User: The target is a YbjN domain-containing protein from Brevibacterium.

Target sequence: MTALDILHTWATNSDVEIDVVNDHHAVVVLPGEKKLKTAVSVKESHHSLDCQAFIIRRPDENHLTFATYLLRKNLELSMTAFAVDHLGDVYLRAAIPREAVTEDLIDRLMGEFLTVADSSFNELLVRGFITSMKKEWEWRVSRGESTRNLEAFRKILDPDAQKSDTRMSE

Starting binder: NEIEKTFNERLSFFEQIEYRQELNIALQKKGLKPDPSDDDTDEIIEEKEQIMQEVLEEQLEKVEEEKKQQ

Expert: All structures and outcomes here are computed predictions, untested by experiment.

User: How does the binder edit I25Y fare?

Expert: It is predicted to be neutral, so the start remains the incumbent. I25 rests against target K37 and A39. Tyrosine keeps A39, reaches target V27 and V29, and hydrogen-bonds to target D19. Binder K29 loses its salt bridge to D19, which may offset the additions.

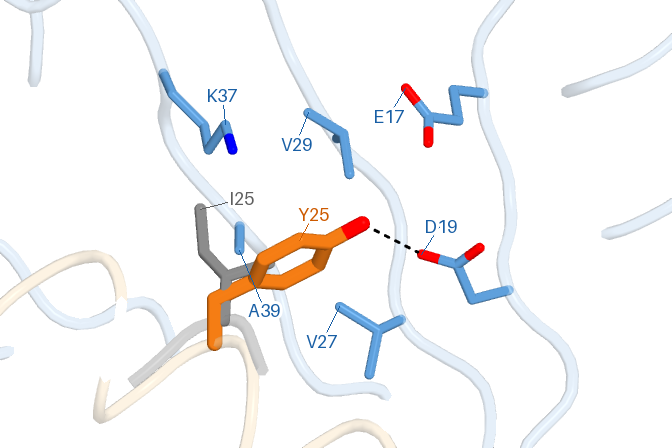
I25Y, with the old side chain gray, the new one orange, and target residues including D19, V27 and A39 blue. Dashes in these pictures mark polar contacts in a single prediction; the text goes by what most predictions agree on, which may be fewer bonds.

User: What about I17M+Q28M+P36D?

Expert: This variant ranks level with the incumbent. All three original residues only graze the target. M17 settles against target I56, R57, L125 and F129, and M28 against target V27, A39 and S41, while D36 stays peripheral. The added packing brings no net predicted benefit.

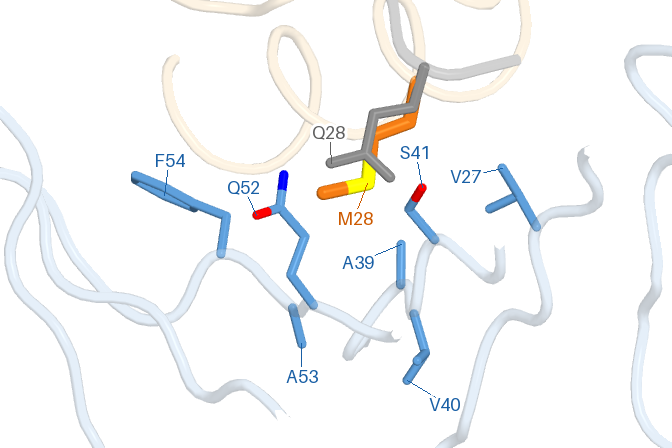
Q28M beside target V27, A39 and S41.

User: And I17A?

Expert: That is a large predicted loss. Binder I17, in helix 2, lightly touches target I56, R57, F121 and L125, whereas alanine makes no lasting contact. Isoleucine probably fills space over this mostly hydrophobic patch.

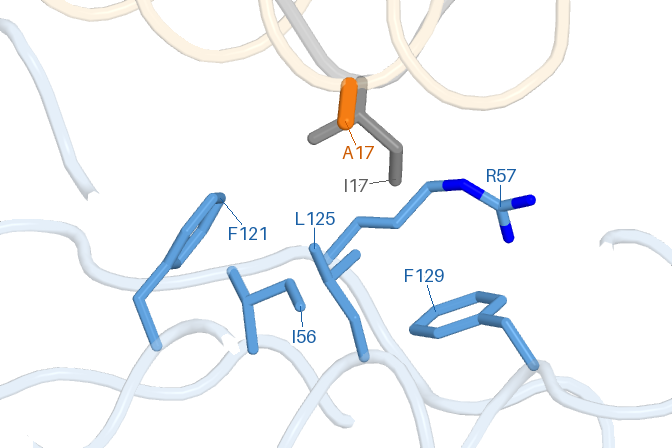
I17A facing target I56, F121 and L125.

User: What does E22W+Q28H do?

Expert: It ranks lower. W22 still lies against target K37 but cannot form glutamate's salt bridge, and binder I25 loses touch with that lysine. H28 meets target S41. The missing charge pair is a plausible cause, though neither edit is isolated.

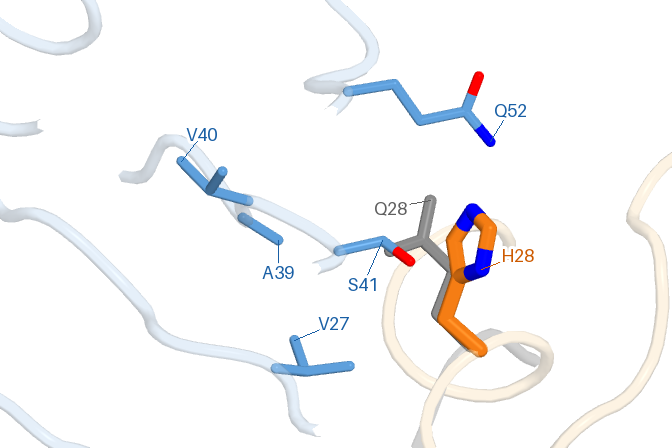
Q28H near target V27, S41 and Q52.

User: How about S12E?

Expert: The predicted effect is neutral. This loop serine hydrogen-bonds to target E136. Glutamate instead pairs with target R140 but approaches the target's acidic E136 and E145, so attraction and repulsion may cancel.

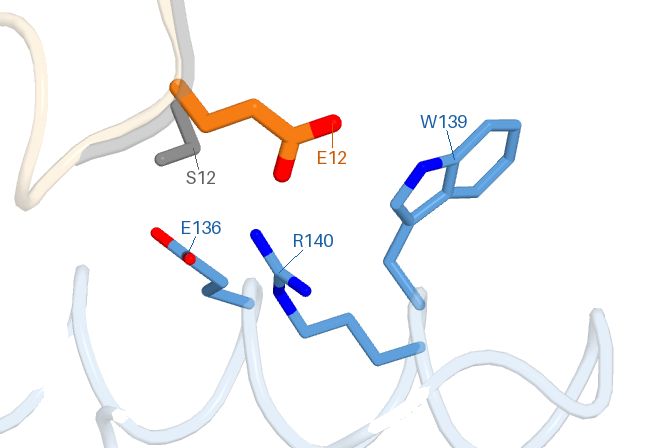
S12E beside target E136 and R140.

User: And S12H+G31I?

Expert: The pair is predicted to be deleterious. H12 leans on target W139, and the hydrogen bonds to target E136 from binder S12 and the F13 backbone disappear, which may explain the drop. I31 also loses glycine's faint contact with target V21 and H25.

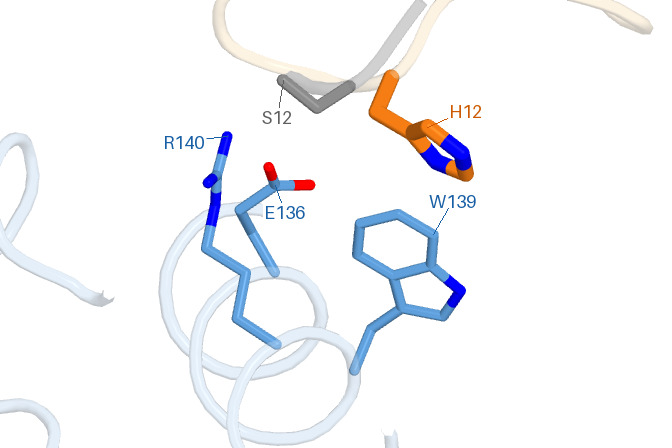
S12H near target E136, W139 and R140.

User: What happens with F13R+I25Y+K29A?

Expert: It ranks far lower. R13 gives up phenylalanine's contacts with target L125, S132 and M133, and pairs with target D60 close to the positive R57. A29 forfeits salt bridges to target E17 and D19, while Y25 again bonds to D19. Since I25Y alone is neutral, suspicion falls on the other two edits.

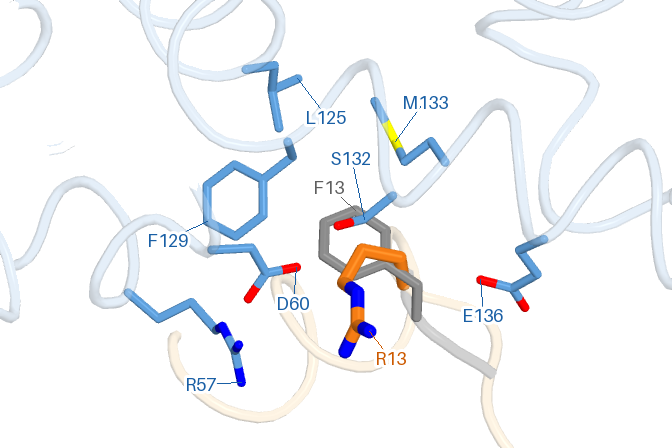
F13R among target R57, D60, F129 and M133.

User: What about Q21N?

Expert: This is a predicted gain, and the variant becomes the incumbent. Both amides hydrogen-bond to target K35 and the K37 backbone, but asparagine nestles against target F54 instead of K35. The shorter side chain seems to fit better while preserving the polar bonds.

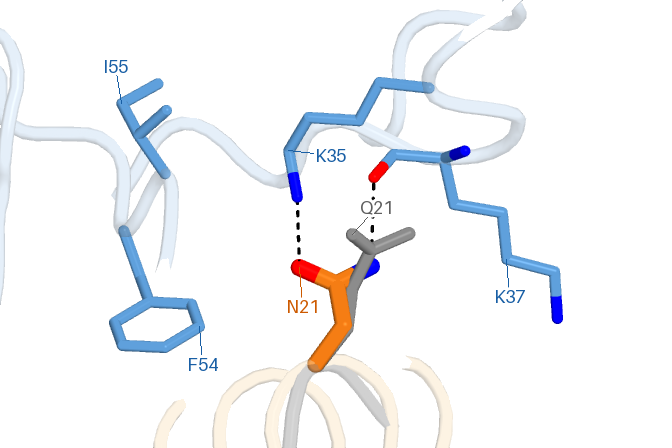
Q21N beside target K35, K37 and F54.

User: How does N21L+P34L compare?

Expert: It ranks about the same, so N21 stays. L21 retains target F54 but cannot make asparagine's hydrogen bonds. L34 reaches target L87, where proline only brushed target Y91, and binder N24 and D35 gain hydrogen bonds, possibly compensating.

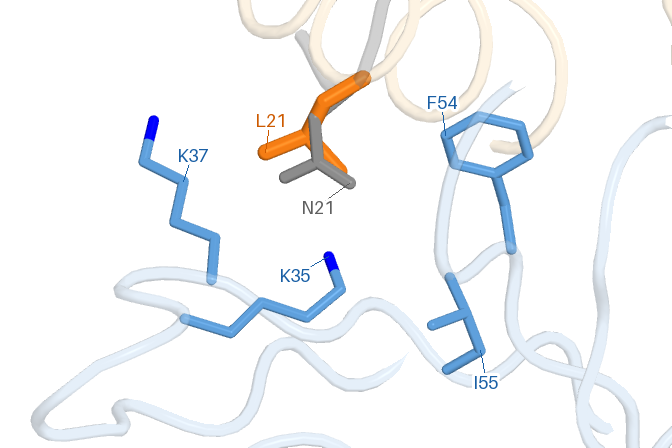
N21L near target K35, K37 and F54.

User: And Q28L+K29Y?

Expert: The prediction is a loss. L28 firms up a light contact with target S41. Y29 touches target V27 and hydrogen-bonds to target D19, but lysine's salt bridges to target E17 and D19 vanish. That acidic pair may prefer a positive partner, although Q28L could contribute.

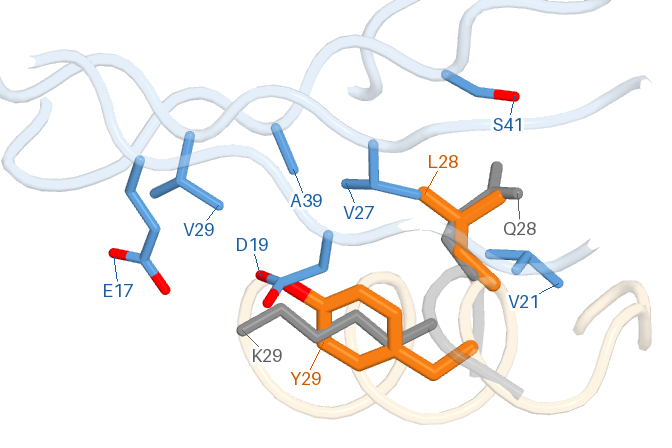
Q28L+K29Y over target E17, D19, V27 and S41.

User: What does F13I do?

Expert: It is predicted to be neutral. Isoleucine keeps target F129, S132 and M133, losing target L125 and the backbone bond to target E136. Binder S12, Q16 and I17 gain contacts, which may help accommodate a smaller hydrophobic residue.

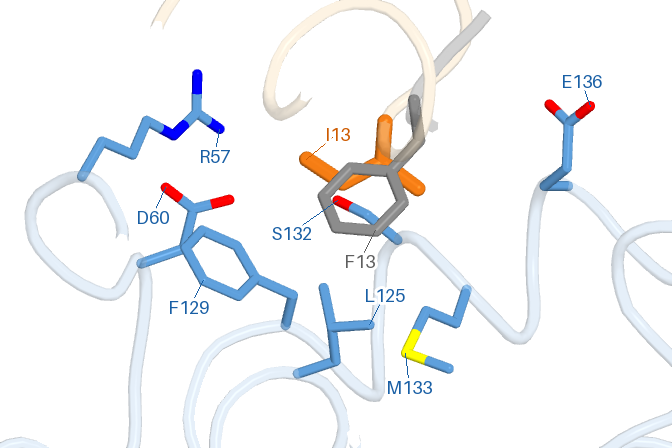
F13I among target L125, F129 and M133.

User: And Q28G?

Expert: The ranking hardly moves. Glutamine and glycine both merely skim target V21, H25 and V27, suggesting that this side chain contributes little.

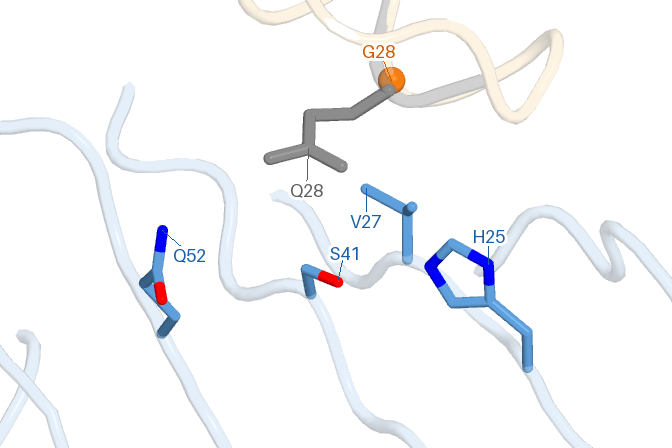
Q28G near target H25, V27 and S41.

User: How does F14M+P34Y fare?

Expert: It ranks higher, and both edits join Q21N in the incumbent. M14 leaves target L125, M133 and F153, keeps target E136 and L150, and adds target N149 and a backbone hydrogen bond to E136. Y34 trades proline's glancing contact for packing against target L87. Either edit could be responsible.

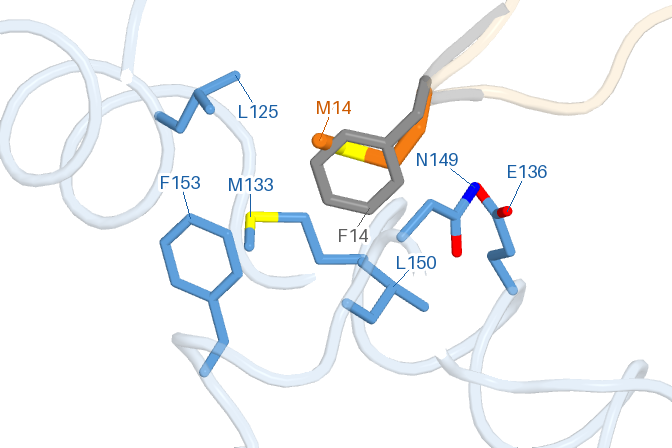
F14M among target E136, N149, L150 and F153.

User: What about F7V+R20M+D35A?

Expert: The combination is predicted to be beneficial, and all three edits carry forward. Position 7, in helix 1, stays off the interface. M20 loses arginine's salt bridge to target D89 and loosens against target F54 and R57. A35 exchanges a hydrogen bond to target H86 for contact with L87, while the binder's P36 backbone now bonds to H86. A better-seated loop might outweigh the losses, but no edit is isolated.

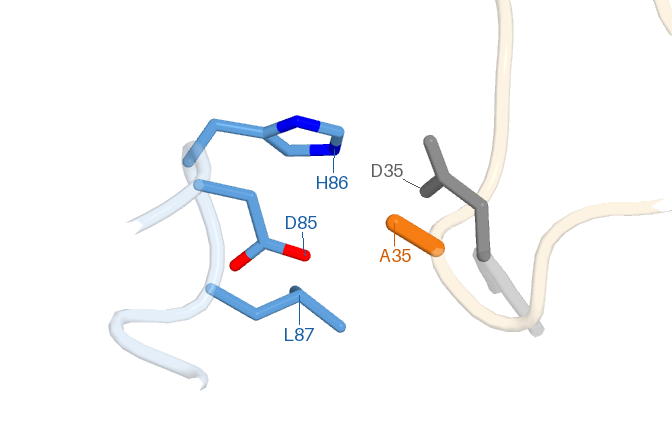
D35A beside target D85, H86 and L87.

User: And I17W+I25Y?

Expert: A large loss is predicted. W17 adds target R57 and F121 to isoleucine's contacts, and Y25 adds hydrogen bonds to target E17 and D19, yet binder S12 loses its bonds to target E136 and R140. Given that I25Y is neutral in the starting binder, bulky tryptophan may be displacing the nearby loop.

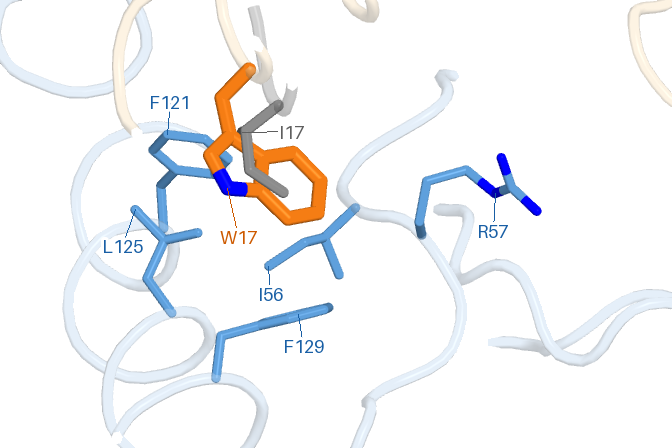
I17W facing target I56, R57, F121 and F129.

User: What comes of N24H+Q28M+K33T?

Expert: It ranks alongside the incumbent, which stays. H24 keeps asparagine's contact with target F54 and adds Y91, M28 sits more fully on target V27, A39 and S41, and position 33 remains unengaged. Binder I17 loses target F129, perhaps balancing the additions.

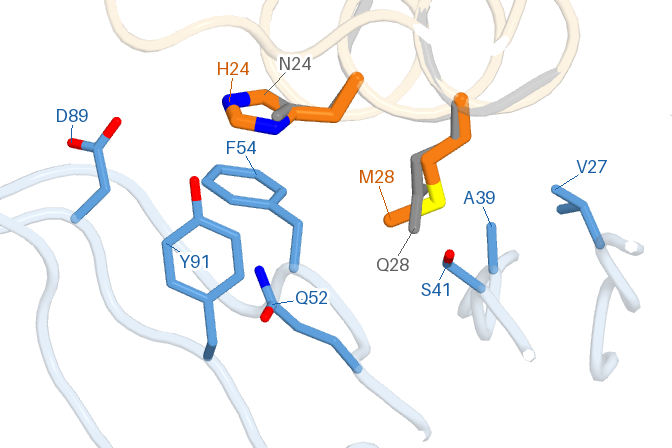
N24H+Q28M over target V27, S41, F54 and Y91.

User: How about I17V+N24H+Q70K?

Expert: This variant is predicted to be neutral and is not kept. Valine retains target L125 but loses I56 and F129. Position 24 still meets target F54, and the terminal residue remains marginal. The contacts do not explain why the reduced packing is tolerated.

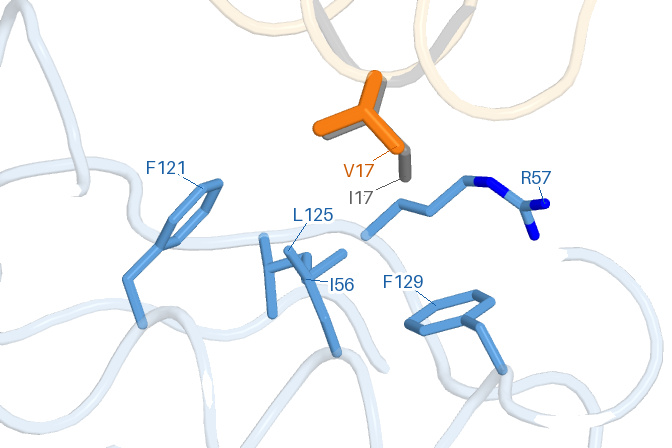
I17V near target I56, L125 and F129.

User: Which design ranks highest overall?

Expert: The one carrying F7V+F14M+R20M+Q21N+P34Y+D35A, which ranks far above the start and has a confidently predicted interface.

Its sequence: NEIEKTVNERLSFMEQIEYMNELNIALQKKGLKYAPSDDDTDEIIEEKEQIMQEVLEEQLEKVEEEKKQQ

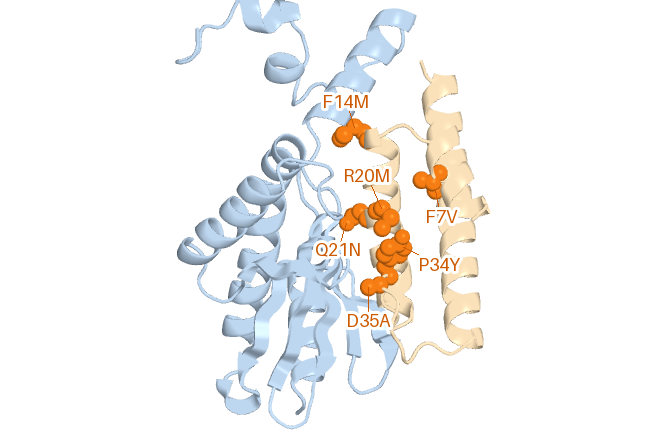
The final complex, with the target pale blue, the binder pale orange and side chains that differ from the start as orange spheres.

User: What does this target want from a binder?

Expert: The predictions favor hydrophobic side chains at binder positions 13 and 17, against the target helix bearing L125 and F129. Phenylalanine or isoleucine serves at 13. Position 17 suits a medium size such as isoleucine, with methionine and valine tolerated in combined variants.

They also favor polar anchors: binder S12 with target E136 and R140, binder N21 with target K35 and the K37 backbone, acidic binder E15 and E22 opposite target R140 and K37, and basic binder K29 opposite target E17 and D19. Binder N24 and I25 cover target F54 and A39. Binder M14 near target L150, and Y34 and A35 on target L87, belong to favorable combinations, without individual credit.

The predictions argue against alanine at 17 and, less certainly because other edits accompany them, against tryptophan at 17, arginine at 13, histidine at 12 and removing the charges at 22 or 29. Extra contacts at 24, 25 or 28 bring no evident predicted gain.